The target was a bacterial protein containing an N-acetyltransferase domain. Its binding site combined helices rich in acidic and aromatic side chains with neighboring strands and loops.

Target sequence: MKEFRQLTVEDTAEYHKVLIDGYAAIKDFPITFDAIDFTEEESKEWIETYPVYGLYIDGQLVSSITFCMPWVKYSTPDKFPHIAHFVTAPAFKGKGYARETLGYAEELLKTQFKTPAVTLGTAKEHPWLPKMYESFGFKAYDQVHFRGKQHTTVLFKKDLI

Starting binder, a nanobody (VHH): EVQLLESGGGLVQPGGSLRLSCAASGFTVSNYDMSWVRQAPGKGPEWVSGINWKDGSTYYADSVKGRFTISRDNSKNTLYLQMNSLRAEDTAVYYCARNFREYWNLLRFIRYRGQGTLVTVSS

Folding the sequences together gives this model.
């Protein structure tokens, strides 16, 4: 039984485990990624702050995606929703669930939030993430080296209409 | 309950100095990335400075680098911004912010922000 739904704080413990376990391998690369140091309380705060969605299979969280909306009052002046914490549980990697989760997310963004585009950033130095996002139809439009990071961030955009 | 309370703003002449303080409660300052952001009248928010929770490394926007210094005093659970060589373009409301840890886009990922303190740089 597949379900794509918004997480609530009751999902915090499961979300936290997926987040930490899903990003654990990033320690093997010269990439500074903040979520690997999240506490469970920070994961709860994240769910309280942003729309967090997940693909559930038989009641188990398989993959999650967060939308950072441009209208949050102290957010940046972004024009489009920005994807963060797009992660798949290790036991479910390599089965196409990331692409499927993104498909649900894009449909939600297009039909419910009525946005013409979505953005994300990823590490240029990651061995496969930039190519994965290209295969999902994202196009690189900028690169930036954020202060204190080991890596360069590639900024991607995908038009939804 | 997380609270951030900024103080130390005021009116100052160009070339002058101010020290802003941010008293934090409900969490330990040294366990989180902390930042200063500012908003000038009629403009969007601008990230000014940050301090990394893990190693205490400090970072600055190019517009303030060499003039501003971020610091923290863990015994007082307080974040500071020392502002020197102030210019008219530094006029803004200054906010202390707690970020989600080590986030690459510091403005997008602010969880908590104070009420702000006004700095006016004017002759």

Residues were numbered sequentially along each chain, without an antibody scheme. The binder's CDR3 loop lay against the target's largely helical stretch from D34 to Y50 and reached strand residues C68, H82 and A84 and the loop around Y74. CDR1 touched target E42, while CDR2 met target D37 and the loop around R147.

All structures were computed, and whether an edit strengthened binding, weakened it or left it alone was likewise decided by calculation rather than measurement. Each candidate was made from, and compared with, the best design so far, called the template.

## Candidate 1: I110K

I110K put lysine in place of a CDR3 isoleucine that rested against target Y74. Computed binding went down sharply. The variant could not be placed reliably, so its contacts were unknown, but a charged tip probably suited the tyrosine ring less than a branched hydrocarbon did.

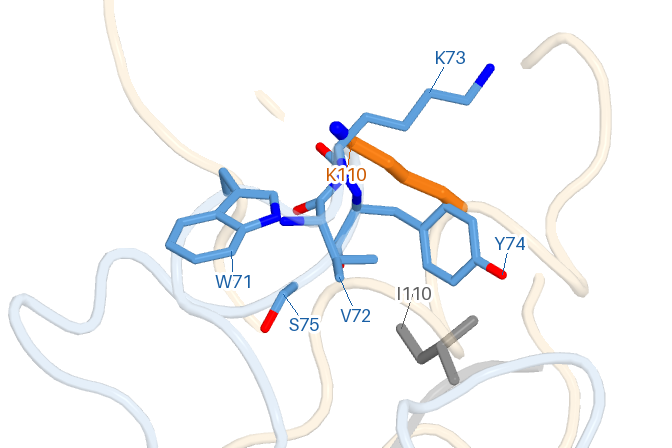
I110K is overlaid on the template's pose, with the old side chain gray, the new one orange and target residues, including W71 and Y74, blue. Here and below, any dashes link polar atoms that lie close in one sampled model; some don't hold up in repeat predictions, and the text doesn't count them.

## Candidate 2: R101Y

R101Y replaced a CDR3 arginine that lay along target E42, formed a salt bridge with it and hydrogen-bonded to the backbone of target D37. Predicted affinity was far lower. No dependable pose emerged, though a neutral ring was presumably a poor substitute for a cation beside these acidic helices.

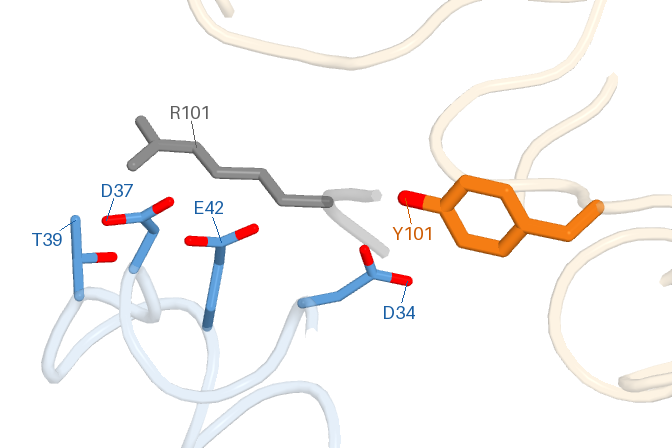
R101Y is superimposed on the template's pose near target D37 and E42.

## Candidate 3: R108G

In CDR3, R108 leaned on target C68 and H82, paired with D78 and hydrogen-bonded through its backbone to Y50. Removing its side chain with R108G was predicted to destabilize the complex greatly. The new arrangement was uncertain; glycine likely sacrificed both packing and charge pairing, and may have loosened the loop.

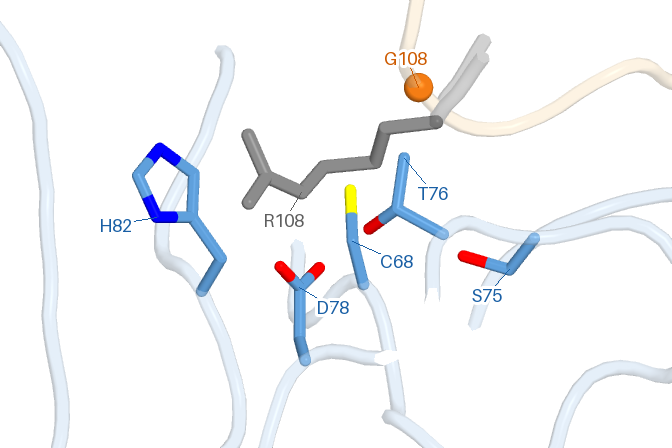
R108G is laid onto the template's pose beside target C68, D78 and H82.

## Candidate 4: Y59N

Y59N shortened a CDR2 residue whose ring covered target R147 and G148. The edit was predicted to diminish binding severely. No trustworthy contacts could be assigned, but asparagine was plausibly too small and polar to cover that loop.

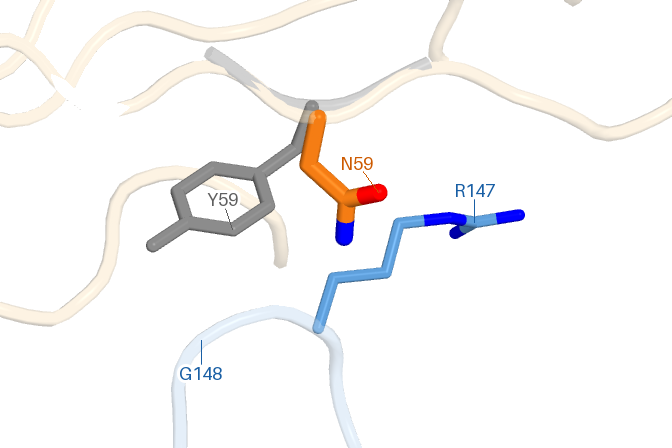
Y59N appears on the template's pose with target R147 and G148.

## Candidate 5: R111K

R111K exchanged one cation for another in CDR3. The arginine touched target E45, formed a salt bridge with E48 and hydrogen-bonded to T49. Computed binding fell steeply, and the pose was left unresolved. Positive charge alone was apparently insufficient, perhaps because lysine lacks arginine's broad, flat hydrogen-bonding group.

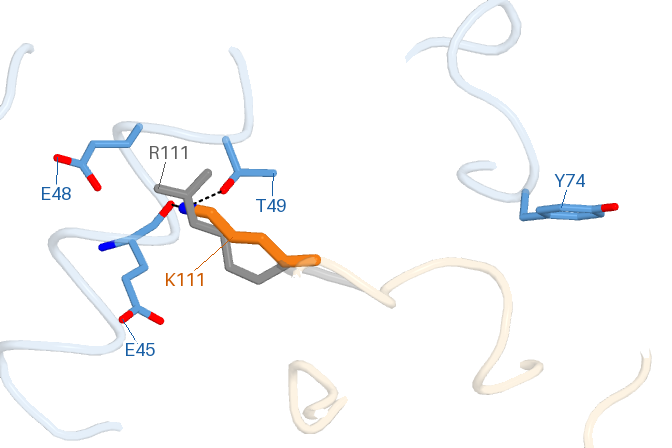
R111K is shown with target E45, E48 and T49.

## Candidate 6: Y32R

Y32R placed arginine in CDR1, where tyrosine had packed against target E42. Predicted affinity dropped a long way. Without a reliable pose, there was no evidence of a new salt bridge. The ring's fit may have mattered more than an opposite charge near the glutamate.

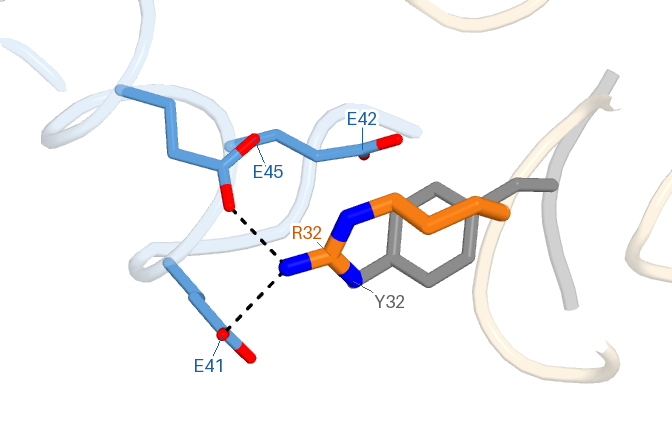
Y32R is drawn beside target E41, E42 and E45.

## Candidate 7: F109L

F109L substituted leucine for the CDR3 phenylalanine nestled among target W46, Y50, C68 and A84. Strong destabilization of the complex was predicted. The binder's placement became unclear; leucine, though hydrophobic, probably could not fill this aromatic pocket as the larger, flat ring had.

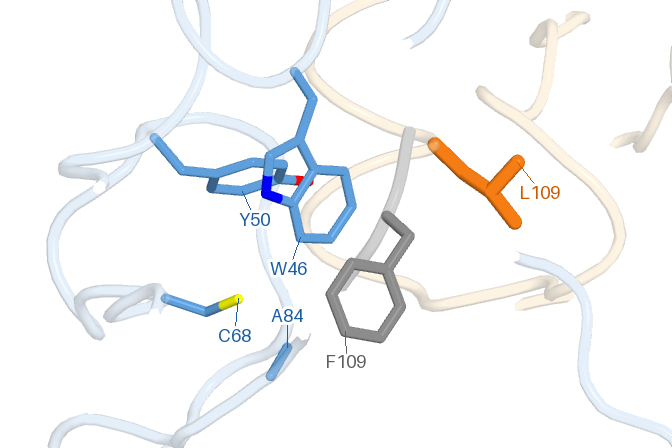
F109L is overlaid on the template's pose among target W46, Y50, C68 and A84.

## Candidate 8: L107H

L107H introduced histidine at a CDR3 position where leucine contacted target T76. Computed binding went down, though less than for the preceding candidates. The model settled on no convincing pose. A polar ring may have matched the threonine less well than leucine's nonpolar branch.

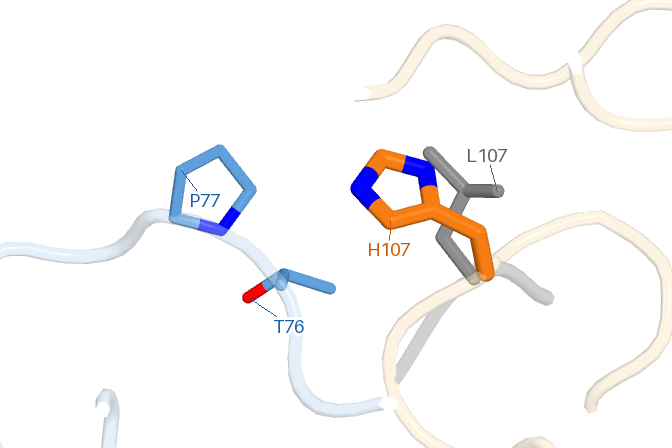
L107H is shown next to target T76 and P77.

## Candidate 9: Y112E

Y112E changed a CDR3 tyrosine that only grazed target E45. Predicted affinity was much lower, with no reliable placement. So slight a contact did not explain the loss. Repulsion from the acidic helix, or lost support within the nanobody itself, could have contributed.

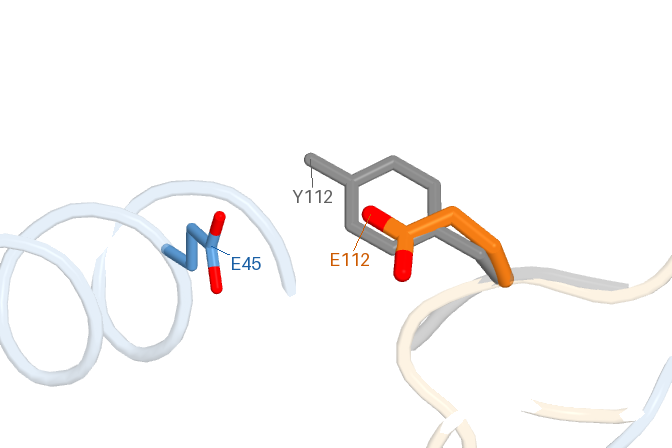
Y112E is superimposed on the template's pose by target E45.

## Candidate 10: W53S

W53S traded the CDR2 tryptophan lying against target D37 for serine. This was predicted to diminish binding greatly. The resulting contacts could not be established, but serine presumably left bare much of the surface that the indole had covered.

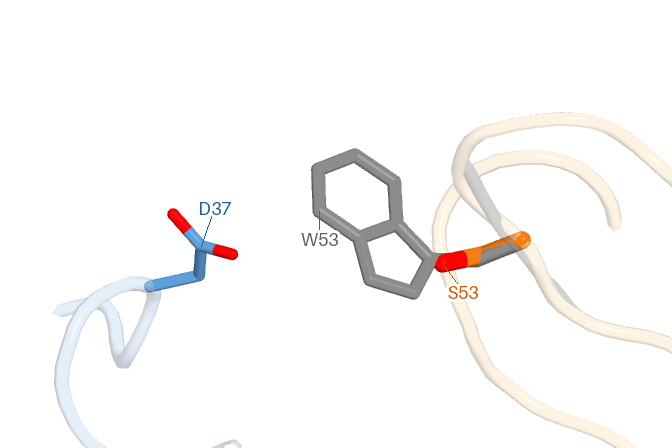
W53S is laid onto the template's pose beside target D37.

## Candidate 11: L107P

L107P returned to the binder leucine that touched target T76, this time with proline. Computed binding plunged, and no pose was well supported. Histidine and proline both gave up leucine's shape, but proline also restricts the backbone and lacks an amide hydrogen, which may have distorted CDR3.

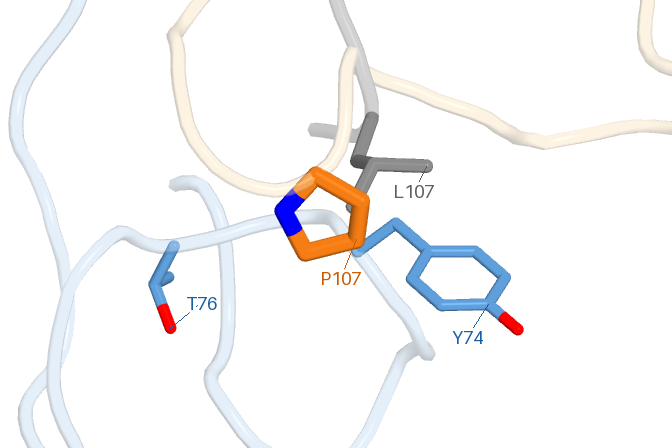
L107P is drawn with target Y74 and T76.

## Candidate 12: R111N

R111N put a short, neutral amide where the binder's arginine met target E45, E48 and T49. Predicted affinity was lower, and the geometry remained uncertain. Because asparagine cost less than lysine had, charge could not account for the order. Both results suggested a preference for arginine's particular shape and hydrogen bonding.

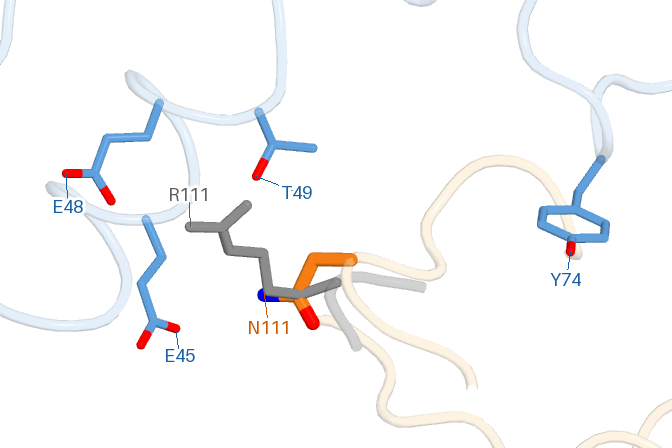
R111N appears alongside target E45, E48 and T49.

## Candidate 13: E102G

E102G removed a CDR3 glutamate side chain that pressed on target D34, close to the negative charges of both D34 and D37. The residue's backbone hydrogen-bonded to target K149. The edit was predicted to stabilize the complex, and this candidate became the template.

Glycine kept the backbone bond, so relief of charge repulsion was the likeliest explanation. Elsewhere, binder D62 gained a salt bridge with target R147, and binder W104 hydrogen-bonded to that arginine's backbone and touched target G148. Packing was lost between binder Y103 and target D34, and between binder R111 and target T49.

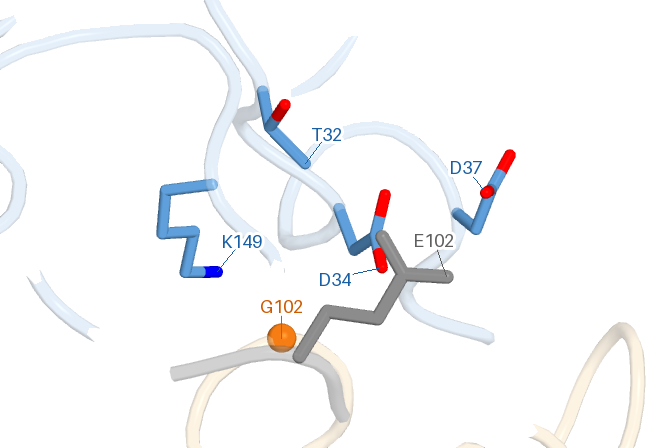
E102G is shown with target D34, D37 and K149.

## Candidate 14: R108I

R108I was made on the template carrying E102G. There, the binder's arginine retained its contacts with target Y50, C68, D78 and H82, and also hydrogen-bonded to H82. Computed binding went down, so the edit was not kept.

Isoleucine lay instead along target Y74, S75, T76 and P77. Binder framework residue P45 shifted from target S75 to Y74, and binder W104 lost its bond to target R147. Like glycine, isoleucine probably lacked the reach and charge needed here, although its new packing may have softened the loss.

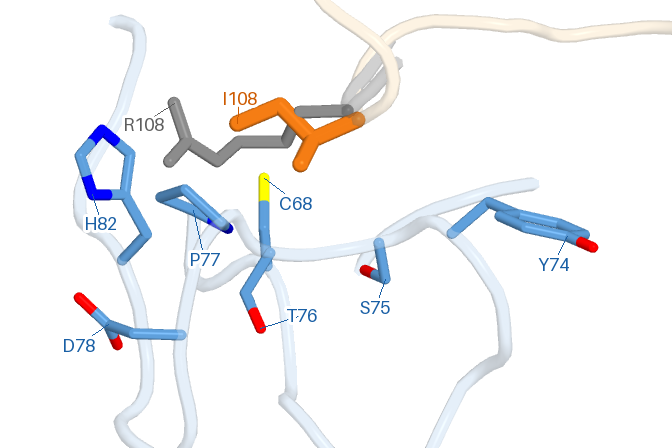
R108I is drawn with target C68, H82 and the loop from Y74 to D78.

## Candidate 15: N105Y

N105Y enlarged a CDR3 asparagine that touched target F146 and hydrogen-bonded to the backbone of R147. It was predicted to boost binding and joined E102G in the template.

Tyrosine packed against both F146 and K149 of the target, giving up the asparagine's hydrogen bond. Hydrogen bonds from binder W104 to target R147 and from binder R108 to target H82 also disappeared, and binder K65 came near the like charge of R147. Broader packing against a ring and a lysine's hydrocarbon stem apparently outweighed these costs.

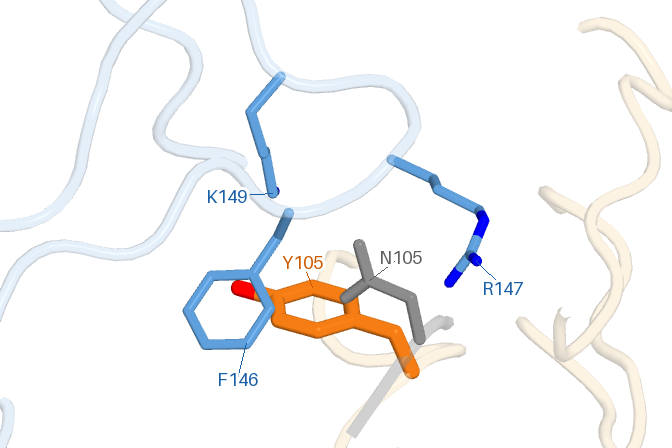
N105Y appears beside target F146, R147 and K149.

## Candidate 16: Y103A

Y103A trimmed a CDR3 tyrosine that sat against target F38 and W46 and hydrogen-bonded to H85. Predicted affinity was essentially unchanged, and the template stayed as it was.

Alanine made no persistent target contact, and binder F109 lost its packing against target Y50. The contacts did not explain why these losses were tolerated, a reminder that a well-connected residue need not contribute much to computed binding.

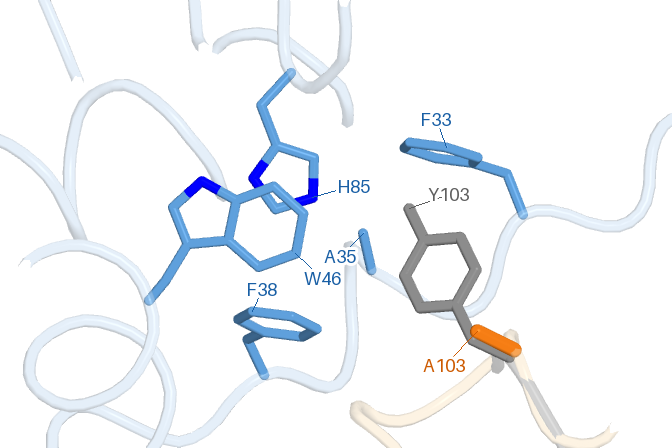
Y103A is shown among target F38, W46 and H85.

## The resulting design and the target's preferences

The best design in the series was candidate 15, carrying E102G and N105Y. Its predicted affinity was far higher than that of the starting binder, although its interface was modelled with only moderate confidence.

Final sequence: EVQLLESGGGLVQPGGSLRLSCAASGFTVSNYDMSWVRQAPGKGPEWVSGINWKDGSTYYADSVKGRFTISRDNSKNTLYLQMNSLRAEDTAVYYCARNFRGYWYLLRFIRYRGQGTLVTVSS

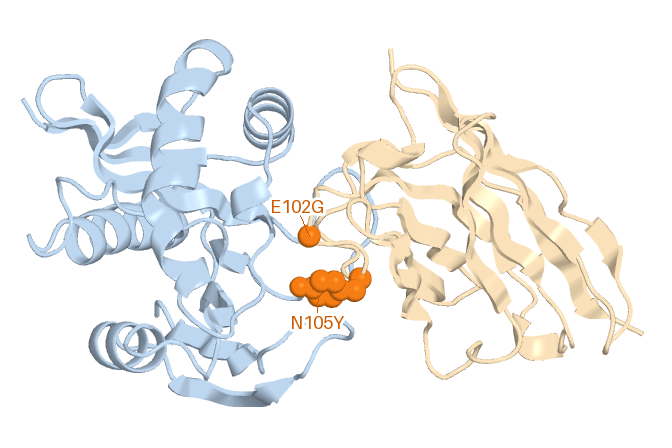
The whole final complex is shown with the target pale blue, the binder pale orange and the positions edited in E102G and N105Y as orange spheres.

The predictions favored a binder led by CDR3, with arginines at 101, 108 and 111 facing target E42, D78 and E48, respectively. They also favored phenylalanine at binder position 109 in the pocket by target W46 and Y50, isoleucine at 110 against target Y74, and leucine at 107. Aromatic side chains at binder positions 32, 53, 59 and 112 each outperformed the one alternative tried, and tyrosine at 105 suited target F146 and K149. The binder's ring at 103 appeared dispensable, while its F100 made broad contact but went untested.

Computed binding was better without an acidic side chain at binder position 102, where glycine preserved the backbone bond beside target D34 and D37. The predictions argued against bringing negative charge to these helices, putting proline at binder position 107, or replacing the packing residues at 32 and 110 with cations simply because the site was acidic.